# Side-chain swaps in a minibinder against a DUF2383 protein

The target was a DUF2383 domain-containing protein from Pseudomonadota.

Target sequence: MSHIQLINSLLQNELSAVAAYQQALNKFRKQTALGEMDFLMSSFEDHKAAVFSLQGKIKRLGGTAVQDSGAWGTWAKITMAGANLLGKQTALKALREGELTGFEEYEKALQDHELPAEARSLIETKLLPAQQRHMRTLDSLLDAVMA

Starting binder sequence: MISKEQALEIIKEMVSNIPKAQAHLLLSYAKKYDSELADKLFKEFGIDPDEDFEYYKGFIMAIGNVVLKELIKELK

Predicted complex (target, then binder):
Amino acid sequence: MSHIQLINSLLQNELSAVAAYQQALNKFRKQTALGEMDFLMSSFEDHKAAVFSLQGKIKRLGGTAVQDSGAWGTWAKITMAGANLLGKQTALKALREGELTGFEEYEKALQDHELPAEARSLIETKLLPAQQRHMRTLDSLLDAVMA
Amino acid sequence: MISKEQALEIIKEMVSNIPKAQAHLLLSYAKKYDSELADKLFKEFGIDPDEDFEYYKGFIMAIGNVVLKELIKELK
């Protein structure tokens, strides 16, 4: 996979995350406990920032950045609607698995020696730590729901 | 709690709204949870369960796996 294709795949993951968190926010904004709402808003904003940062890096490298999630956005809406109907615990579990997979994709990208230095730095200093924060917070929220 | 009919409809919407390779991956997850249902869905959507695909995995397919597992529990 070319370095532009690799970074675009990471971007597509982030666009899908934006769509998933948007669905969770839309469904639960009146029903969400204080900590859950703060988390959903903060994570939504973090993923939007990741989208803008990855789009910028692709453009600096001379590539064409994907601009929206396309079919993945529609699928994220369907899937998260299902999670939301099953309940808040299922929605949080789904987001947790998404964050874990996103973290693993970033770790895999960092092992690719063809990854440009700009993209490596962005992932190491901002994007990977954000994924770790999201996973830790989701674990805490799930522990509280399950206690 | 959702009905069994709602759960099945959502599963079918998930399968029908992604590219064939990802639908194959999703139904392969389903086979782990309920192989009879998965085989019916492979047939219904015309997807060869033995076809070899290059899968895109990522944030959204991980979400799909979790949601699919819970929806299948509602059918039982």

Nothing here was measured, as every structure and every effect on binding came from computational prediction.

## The binder's fourth helix and the loop after its first

The first mutant changed Ile63 to Pro in the binder's fourth helix, where isoleucine had rested against the target's Met80 and Ala94. Compared with its parent, the starting design, it ranked lower for predicted binding and was dropped. Proline kept Ala94 but traded Met80 for the target's Gly98. It lacks a backbone amide hydrogen and probably unsettled the helix.

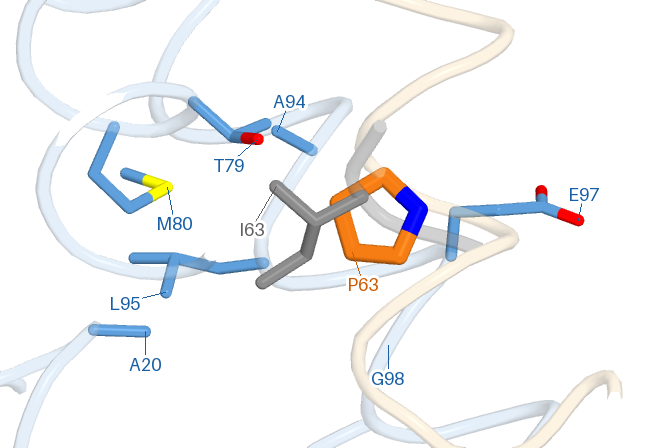
Ile63 to Pro, with the old side chain in gray, the new one in orange and target residues, including Met80, Ala94 and Gly98, in blue. The close-ups each come from a single predicted structure, whose polar contacts are dashed; the text counts only contacts that most of the models share.

One turn along, Val67 to Gln replaced a binder residue that touched the target's Thr79 and Ala83. Introducing this swap decreased predicted affinity, so valine stayed. Glutamine formed hydrogen bonds to the backbone of both target residues, but these may not have repaid the cost of taking a polar amide out of water.

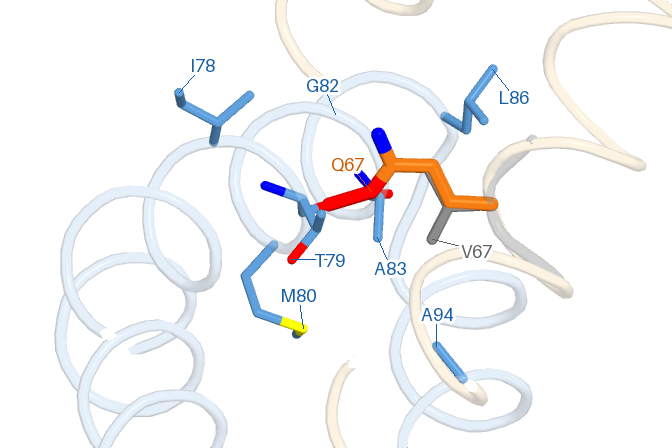
Val67 to Gln beside the target's Thr79, Gly82 and Ala83.

The next mutant combined Gln6 to Glu, Asn17 to Gly and Ile18 to Pro. The binder's Gln6, in the first helix, had no lasting target contact, while in the following loop Asn17 met the target's Ile78 and Ile18 met its Trp72 and Trp75. Together the swaps were predicted to make a far looser binder than the parent, and they were discarded. The mutant could not be placed reliably on the target. Flexible glycine beside rigid proline may have reshaped the loop, though no single swap could be blamed.

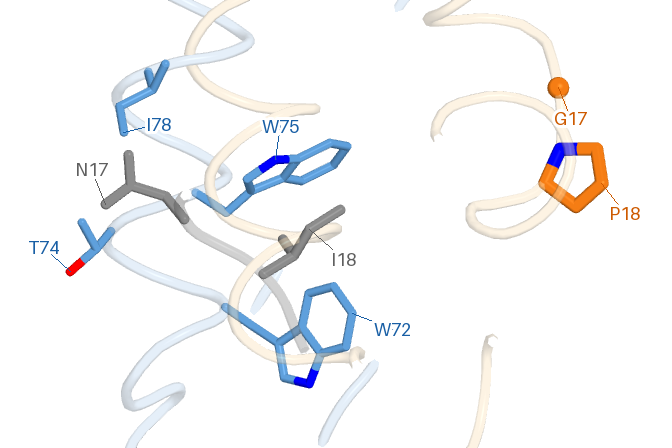
Asn17 to Gly and Ile18 to Pro, overlaid on the parent's pose near the target's Trp72, Trp75 and Ile78.

## Around the target's Asn13 and Trp72

Tyr56 to Phe, Phe59 to Lys and Ile60 to Leu came together where a binder loop entered the fourth helix. Tyr56 had hydrogen-bonded to the target's Asn13 and touched its Trp72. Phe59 had made a backbone hydrogen bond with the same asparagine and lain against the target's Ala17, Gly98 and Glu99, while Ile60 met the target's Trp72, Trp75 and Ala76.

The prediction was that this mutant bound worse, and the parent stood. Phe56 had no persistent partner, Lys59 lacked the backbone hydrogen bond, and Leu60 kept its neighbors and added the target's Ser16. Putting a charge where a ring had packed was a plausible cause, but the swaps were not separated.

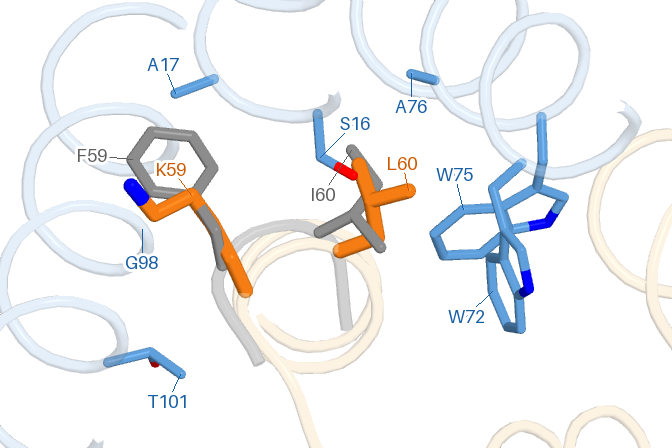
Phe59 to Lys and Ile60 to Leu among the target's Ser16, Ala17, Trp75 and Gly98.

Tyr56 to Pro, on its own, removed the binder loop's tyrosine from beside the target's Asn13 and Trp72. With this modification, computed affinity held steady, and the parent was retained. Proline made no lasting target contact, suggesting that the tyrosine's hydrogen bond and packing had been worth little overall.

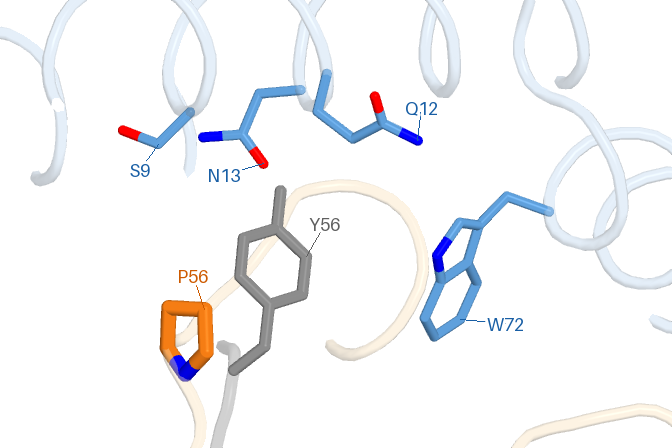
Tyr56 to Pro near the target's Gln12, Asn13 and Trp72.

Another mutant joined Gly58 to Asp, Phe59 to Leu and Glu70 to Ser. The binder's loop glycine had only grazed the target's Asn13 and Thr101. In the fourth helix, Phe59 lay by the target's Ala17 and Gly98, and Glu70 by its Thr90. Predicted binding strength appeared far lower than the parent's, and the swaps were dropped. No dependable bound arrangement emerged, so contacts could not explain the loss.

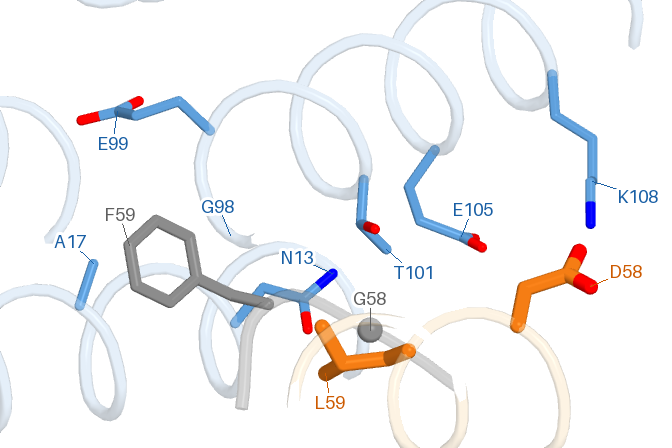
Gly58 to Asp and Phe59 to Leu, overlaid on the parent's pose near the target's Asn13, Ala17, Gly98 and Thr101.

Phe59 to Ile changed only the binder residue that met the target's Asn13, Ala17, Gly98 and Glu99. Set against the parent, this mutant ranked lower for predicted binding, so phenylalanine remained. Isoleucine reached the target's Thr101 and Gly102 but lost Ala17, Glu99 and the backbone hydrogen bond to Asn13. A short, branched side chain apparently could not fill the space as the flat ring had.

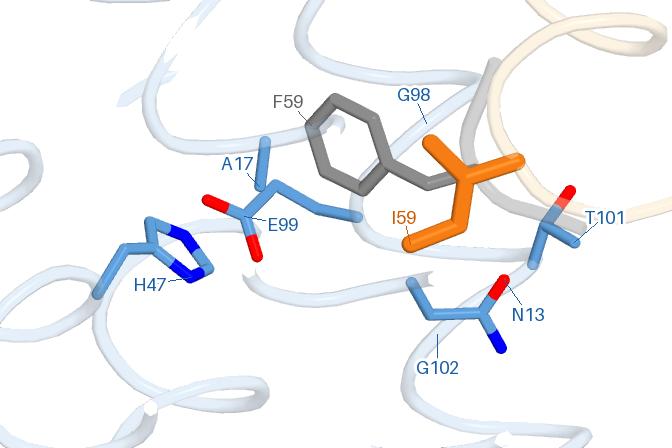
Phe59 to Ile among the target's Asn13, Ala17, Gly98 and Gly102.

In the binder's second helix, Gln22 to Leu altered a residue that leaned on the target's Trp72. Making this swap sharply decreased modelled affinity, and it was not kept. Leucine found no stable target contact, and the binder's Tyr56 and Met61 also lost touch with Trp72. The swap may have disturbed the packing around that ring, despite offering it a more hydrophobic neighbor.

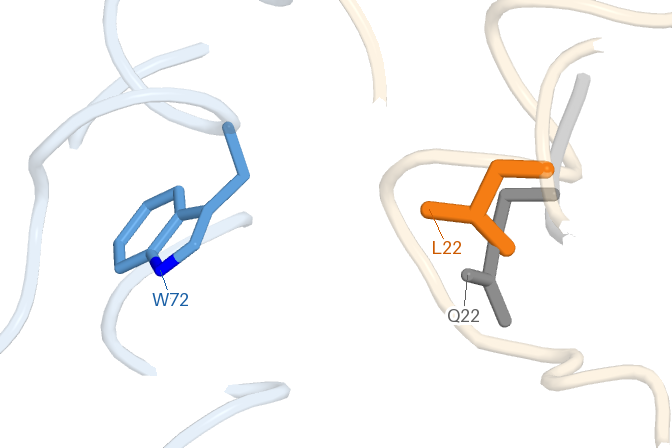
Gln22 to Leu beside the target's Trp72.

Gly58 to Gln added a side chain where the binder's loop had just brushed the target's Asn13 and Thr101. The swap was predicted to make a tighter binder, and this mutant became the parent. Gln58 lay against the target's Trp72, which the binder's Gln22 and Tyr56 no longer touched. The binder's Phe59 gained the target's Ala20 and Tyr21, and its Glu13 gained the target's Ile78. The benefit may have come from this wider resettling as much as from glutamine's own contact.

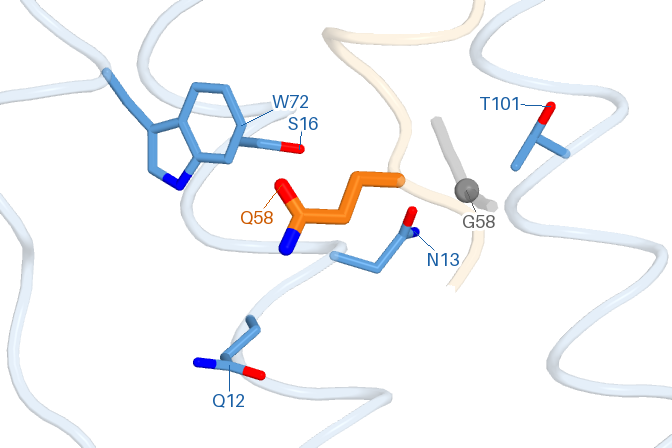
Gly58 to Gln near the target's Asn13, Trp72 and Thr101.

## Along the target helix bearing Trp75

Met14 to Gln, Asn17 to His and Ala62 to Leu were made together on the new parent. In the binder's first helix, Met14 had packed against the target's Trp75 and shared a backbone hydrogen bond with it. Asn17 touched the target's Ile78, and Ala62, in the fourth helix, its Glu97. The upshot was much worse predicted binding, and the mutant was set aside. Its position on the target was uncertain. Lost hydrophobic packing at position 14 and crowding at 62 were both possible causes.

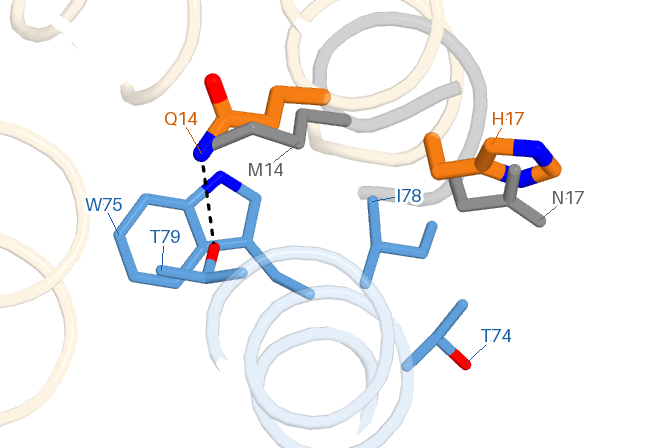
Met14 to Gln and Asn17 to His near the target's Trp75 and Ile78.

Met14 to Ile then changed that partner of the target's Trp75 alone. Through this swap, computed affinity fell steeply, and methionine stayed. Isoleucine touched the target's Thr79 instead, giving up both the packing and the hydrogen bond with Trp75, and the binder's Leu26 lost that ring too. Methionine's long, unbranched chain probably fitted the tryptophan in a way that hydrophobicity alone could not replace.

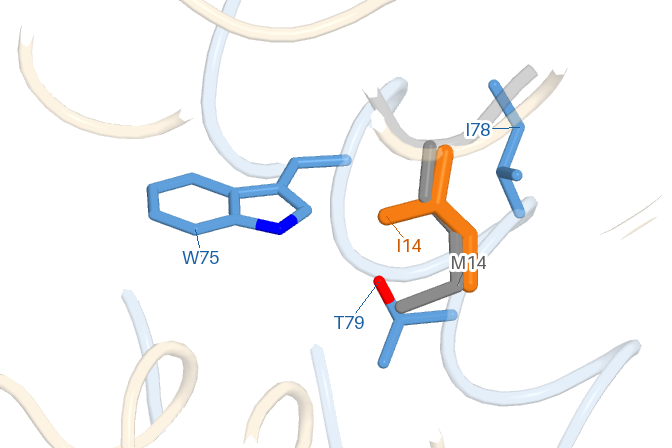
Met14 to Ile beside the target's Trp75, Ile78 and Thr79.

The next mutant carried Asn17 to Lys, Met61 to Phe and Val67 to Leu. The binder's Asn17 had met the target's Ile78. In the fourth helix, Met61 touched the target's Trp72 and Trp75, and Val67 its Thr79, Gly82 and Ala83. Modelled binding looked far weaker than the parent's, and none of the swaps was retained. Lys17 and Leu67 kept their positions' partners, but Phe61 lost Trp72 and the binder's Leu26 lost Trp75. The combined extra bulk may have strained a close fit.

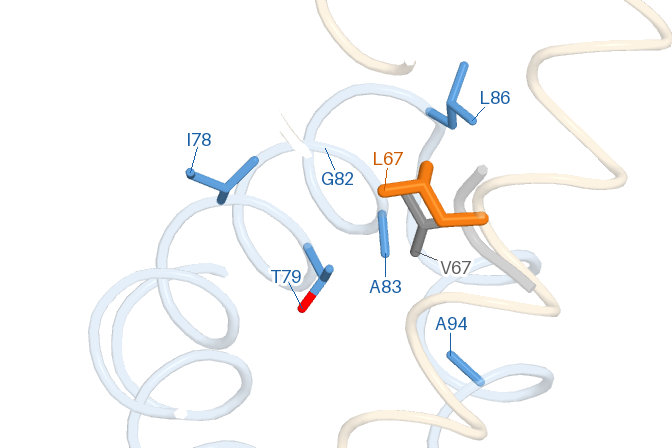
Val67 to Leu against the target's Thr79, Gly82 and Ala83.

Gly64 to Leu put a side chain where the binder's fourth helix had only skimmed the target's Trp75 and Thr79. Benchmarked against the parent, the mutant ranked far lower for predicted binding and was dropped. Leucine reached the target's Trp75 and Ile78, but the binder's Ile10, Glu13 and Met14 lost their packing against the target's Gly82, Ile78 and Trp75, respectively. Glycine had probably left the room that let the first helix approach.

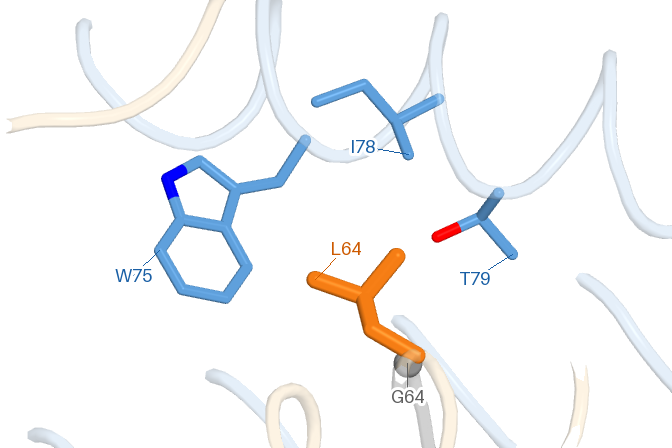
Gly64 to Leu beside the target's Trp75, Ile78 and Thr79.

## The fourth helix and its entry loop

Met14 to His, Gln58 to Leu and Ile63 to Trp were combined next. The binder's Met14 had touched the target's Trp75, Gln58 its Trp72, and Ile63 its Met80, Ala94 and Leu95. Introducing these swaps greatly decreased predicted affinity, so the parent stood. Each new side chain touched more of the target, although His14 lacked the backbone hydrogen bond to Trp75. That loss or crowding by Trp63 may have outweighed the added contacts.

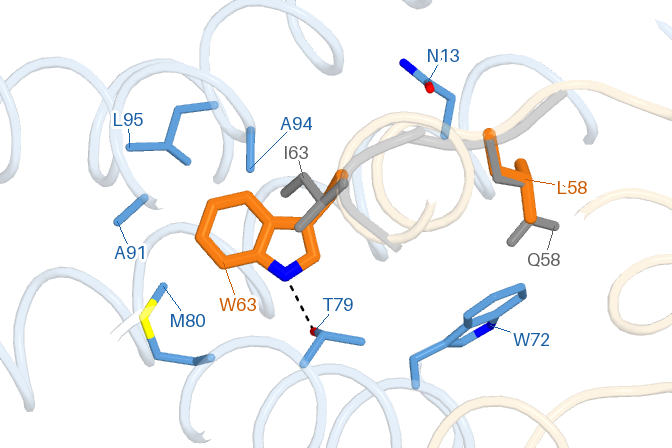
Gln58 to Leu and Ile63 to Trp with the target's Asn13, Trp72, Met80 and Ala94.

Another mutant brought together Asp39 to Asn, Ile60 to Leu and Ile63 to Val. Asp39, in the binder's third helix, had no regular target partner. Ile60 had made a backbone hydrogen bond with the target's Ser16 and nestled among its Ala20, Trp72, Trp75 and Ala76, while Ile63 met its Met80, Ala94 and Leu95.

These swaps were expected to make a tighter binder than the parent, and all three were carried forward. Leu60 preserved its position's contacts, and Val63 kept only Ala94. Elsewhere, the binder's Phe59 gained the target's Leu95, and its Asn17 gained the target's Thr74. Small changes of shape may have seated the helix better, but no swap could be credited individually.

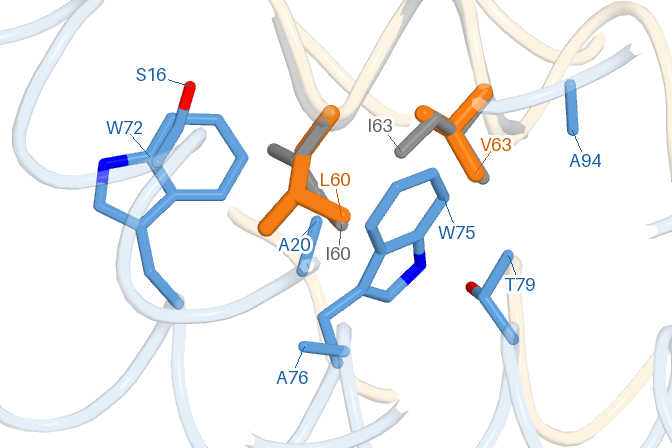
Ile60 to Leu and Ile63 to Val among the target's Ser16, Trp72, Trp75 and Ala94.

On this parent, Met61 to Phe was tried alone, at the binder position touching the target's Trp72 and Trp75. The result was worse predicted binding, and methionine was kept. Phenylalanine scarcely met either tryptophan, which suggested that a rigid ring could not follow their surfaces as a flexible chain did.

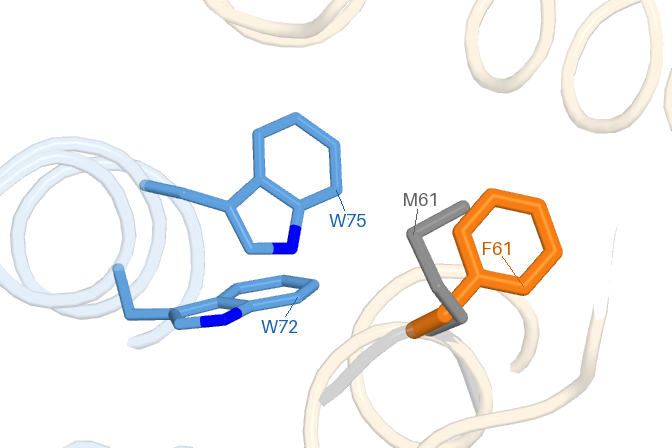
Met61 to Phe beside the target's Trp72 and Trp75.

Next door, Ala62 to Ser added a hydroxyl to a binder residue resting on the target's Glu97. With that change, computed affinity fell, and alanine stayed. Serine kept Glu97 and hydrogen-bonded to the target's Thr101, while the binder's Leu26 lost the target's Trp75. The new bond perhaps failed to offset serine's weaker preference for helices and the cost of shedding water.

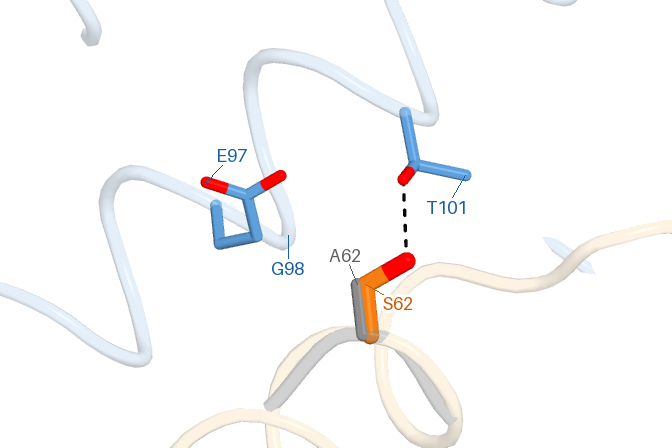
Ala62 to Ser near the target's Glu97, Gly98 and Thr101.

Gln58 to Gly restored the binder's original loop residue, removing a side chain that lay on the target's Trp72. Predicted binding strength seemed about level with the parent's, and glutamine remained. Glycine made only glancing contacts, but the binder's Tyr56 left the target's Met1 and hydrogen-bonded to the backbone of its Gln12 and Asn13. The loop apparently had an alternative arrangement, and glutamine's earlier advantage seemed to depend on the surrounding sequence.

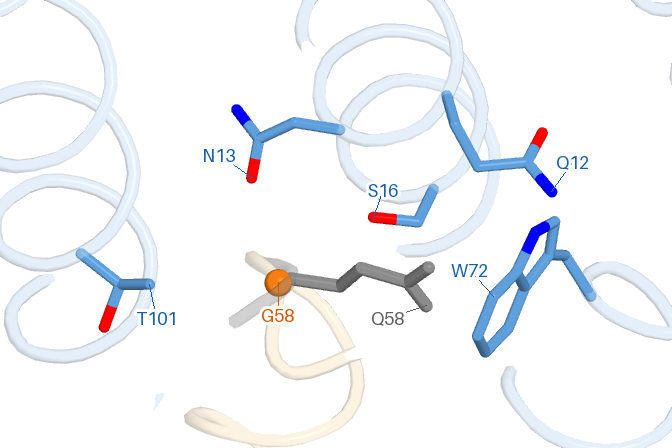
Gln58 to Gly near the target's Gln12, Asn13 and Trp72.

## The whole interface

The best design carried Asp39 to Asn, Gly58 to Gln, Ile60 to Leu and Ile63 to Val. It ranked far above the starting binder for predicted binding, and its interface was modelled with confidence.

Final binder sequence: MISKEQALEIIKEMVSNIPKAQAHLLLSYAKKYDSELANKLFKEFGIDPDEDFEYYKQFLMAVGNVVLKELIKELK

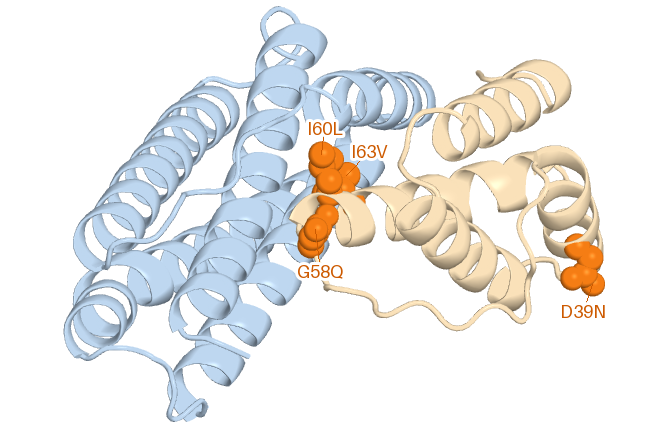
The final complex, with the target in pale blue, the binder in pale orange and side chains that differ from the start as orange spheres.

The predictions favored a closely fitted, largely hydrophobic face on the binder's fourth helix. Position 59 did best with phenylalanine, which spanned the target's Ala17, Tyr21, Leu95 and Gly98. Around the target's Trp72 and Trp75, the preferred binder residues were flexible methionines at 14 and 61, an aliphatic residue such as leucine at 60, glycine at 64, and glutamine over leucine at 22. Small nonpolar side chains suited the rest of the face, with alanine at 62 and valines at 63 and 67. Loop positions 56 and 58 allowed more variety.

The predictions disfavored proline within the fourth helix, isoleucine at 14 or 59, a ring at 61, bulk at 64, and the polar swaps at 62 and 67, even though those added hydrogen bonds. Above all, they favored keeping the binder snug around the target's two tryptophans.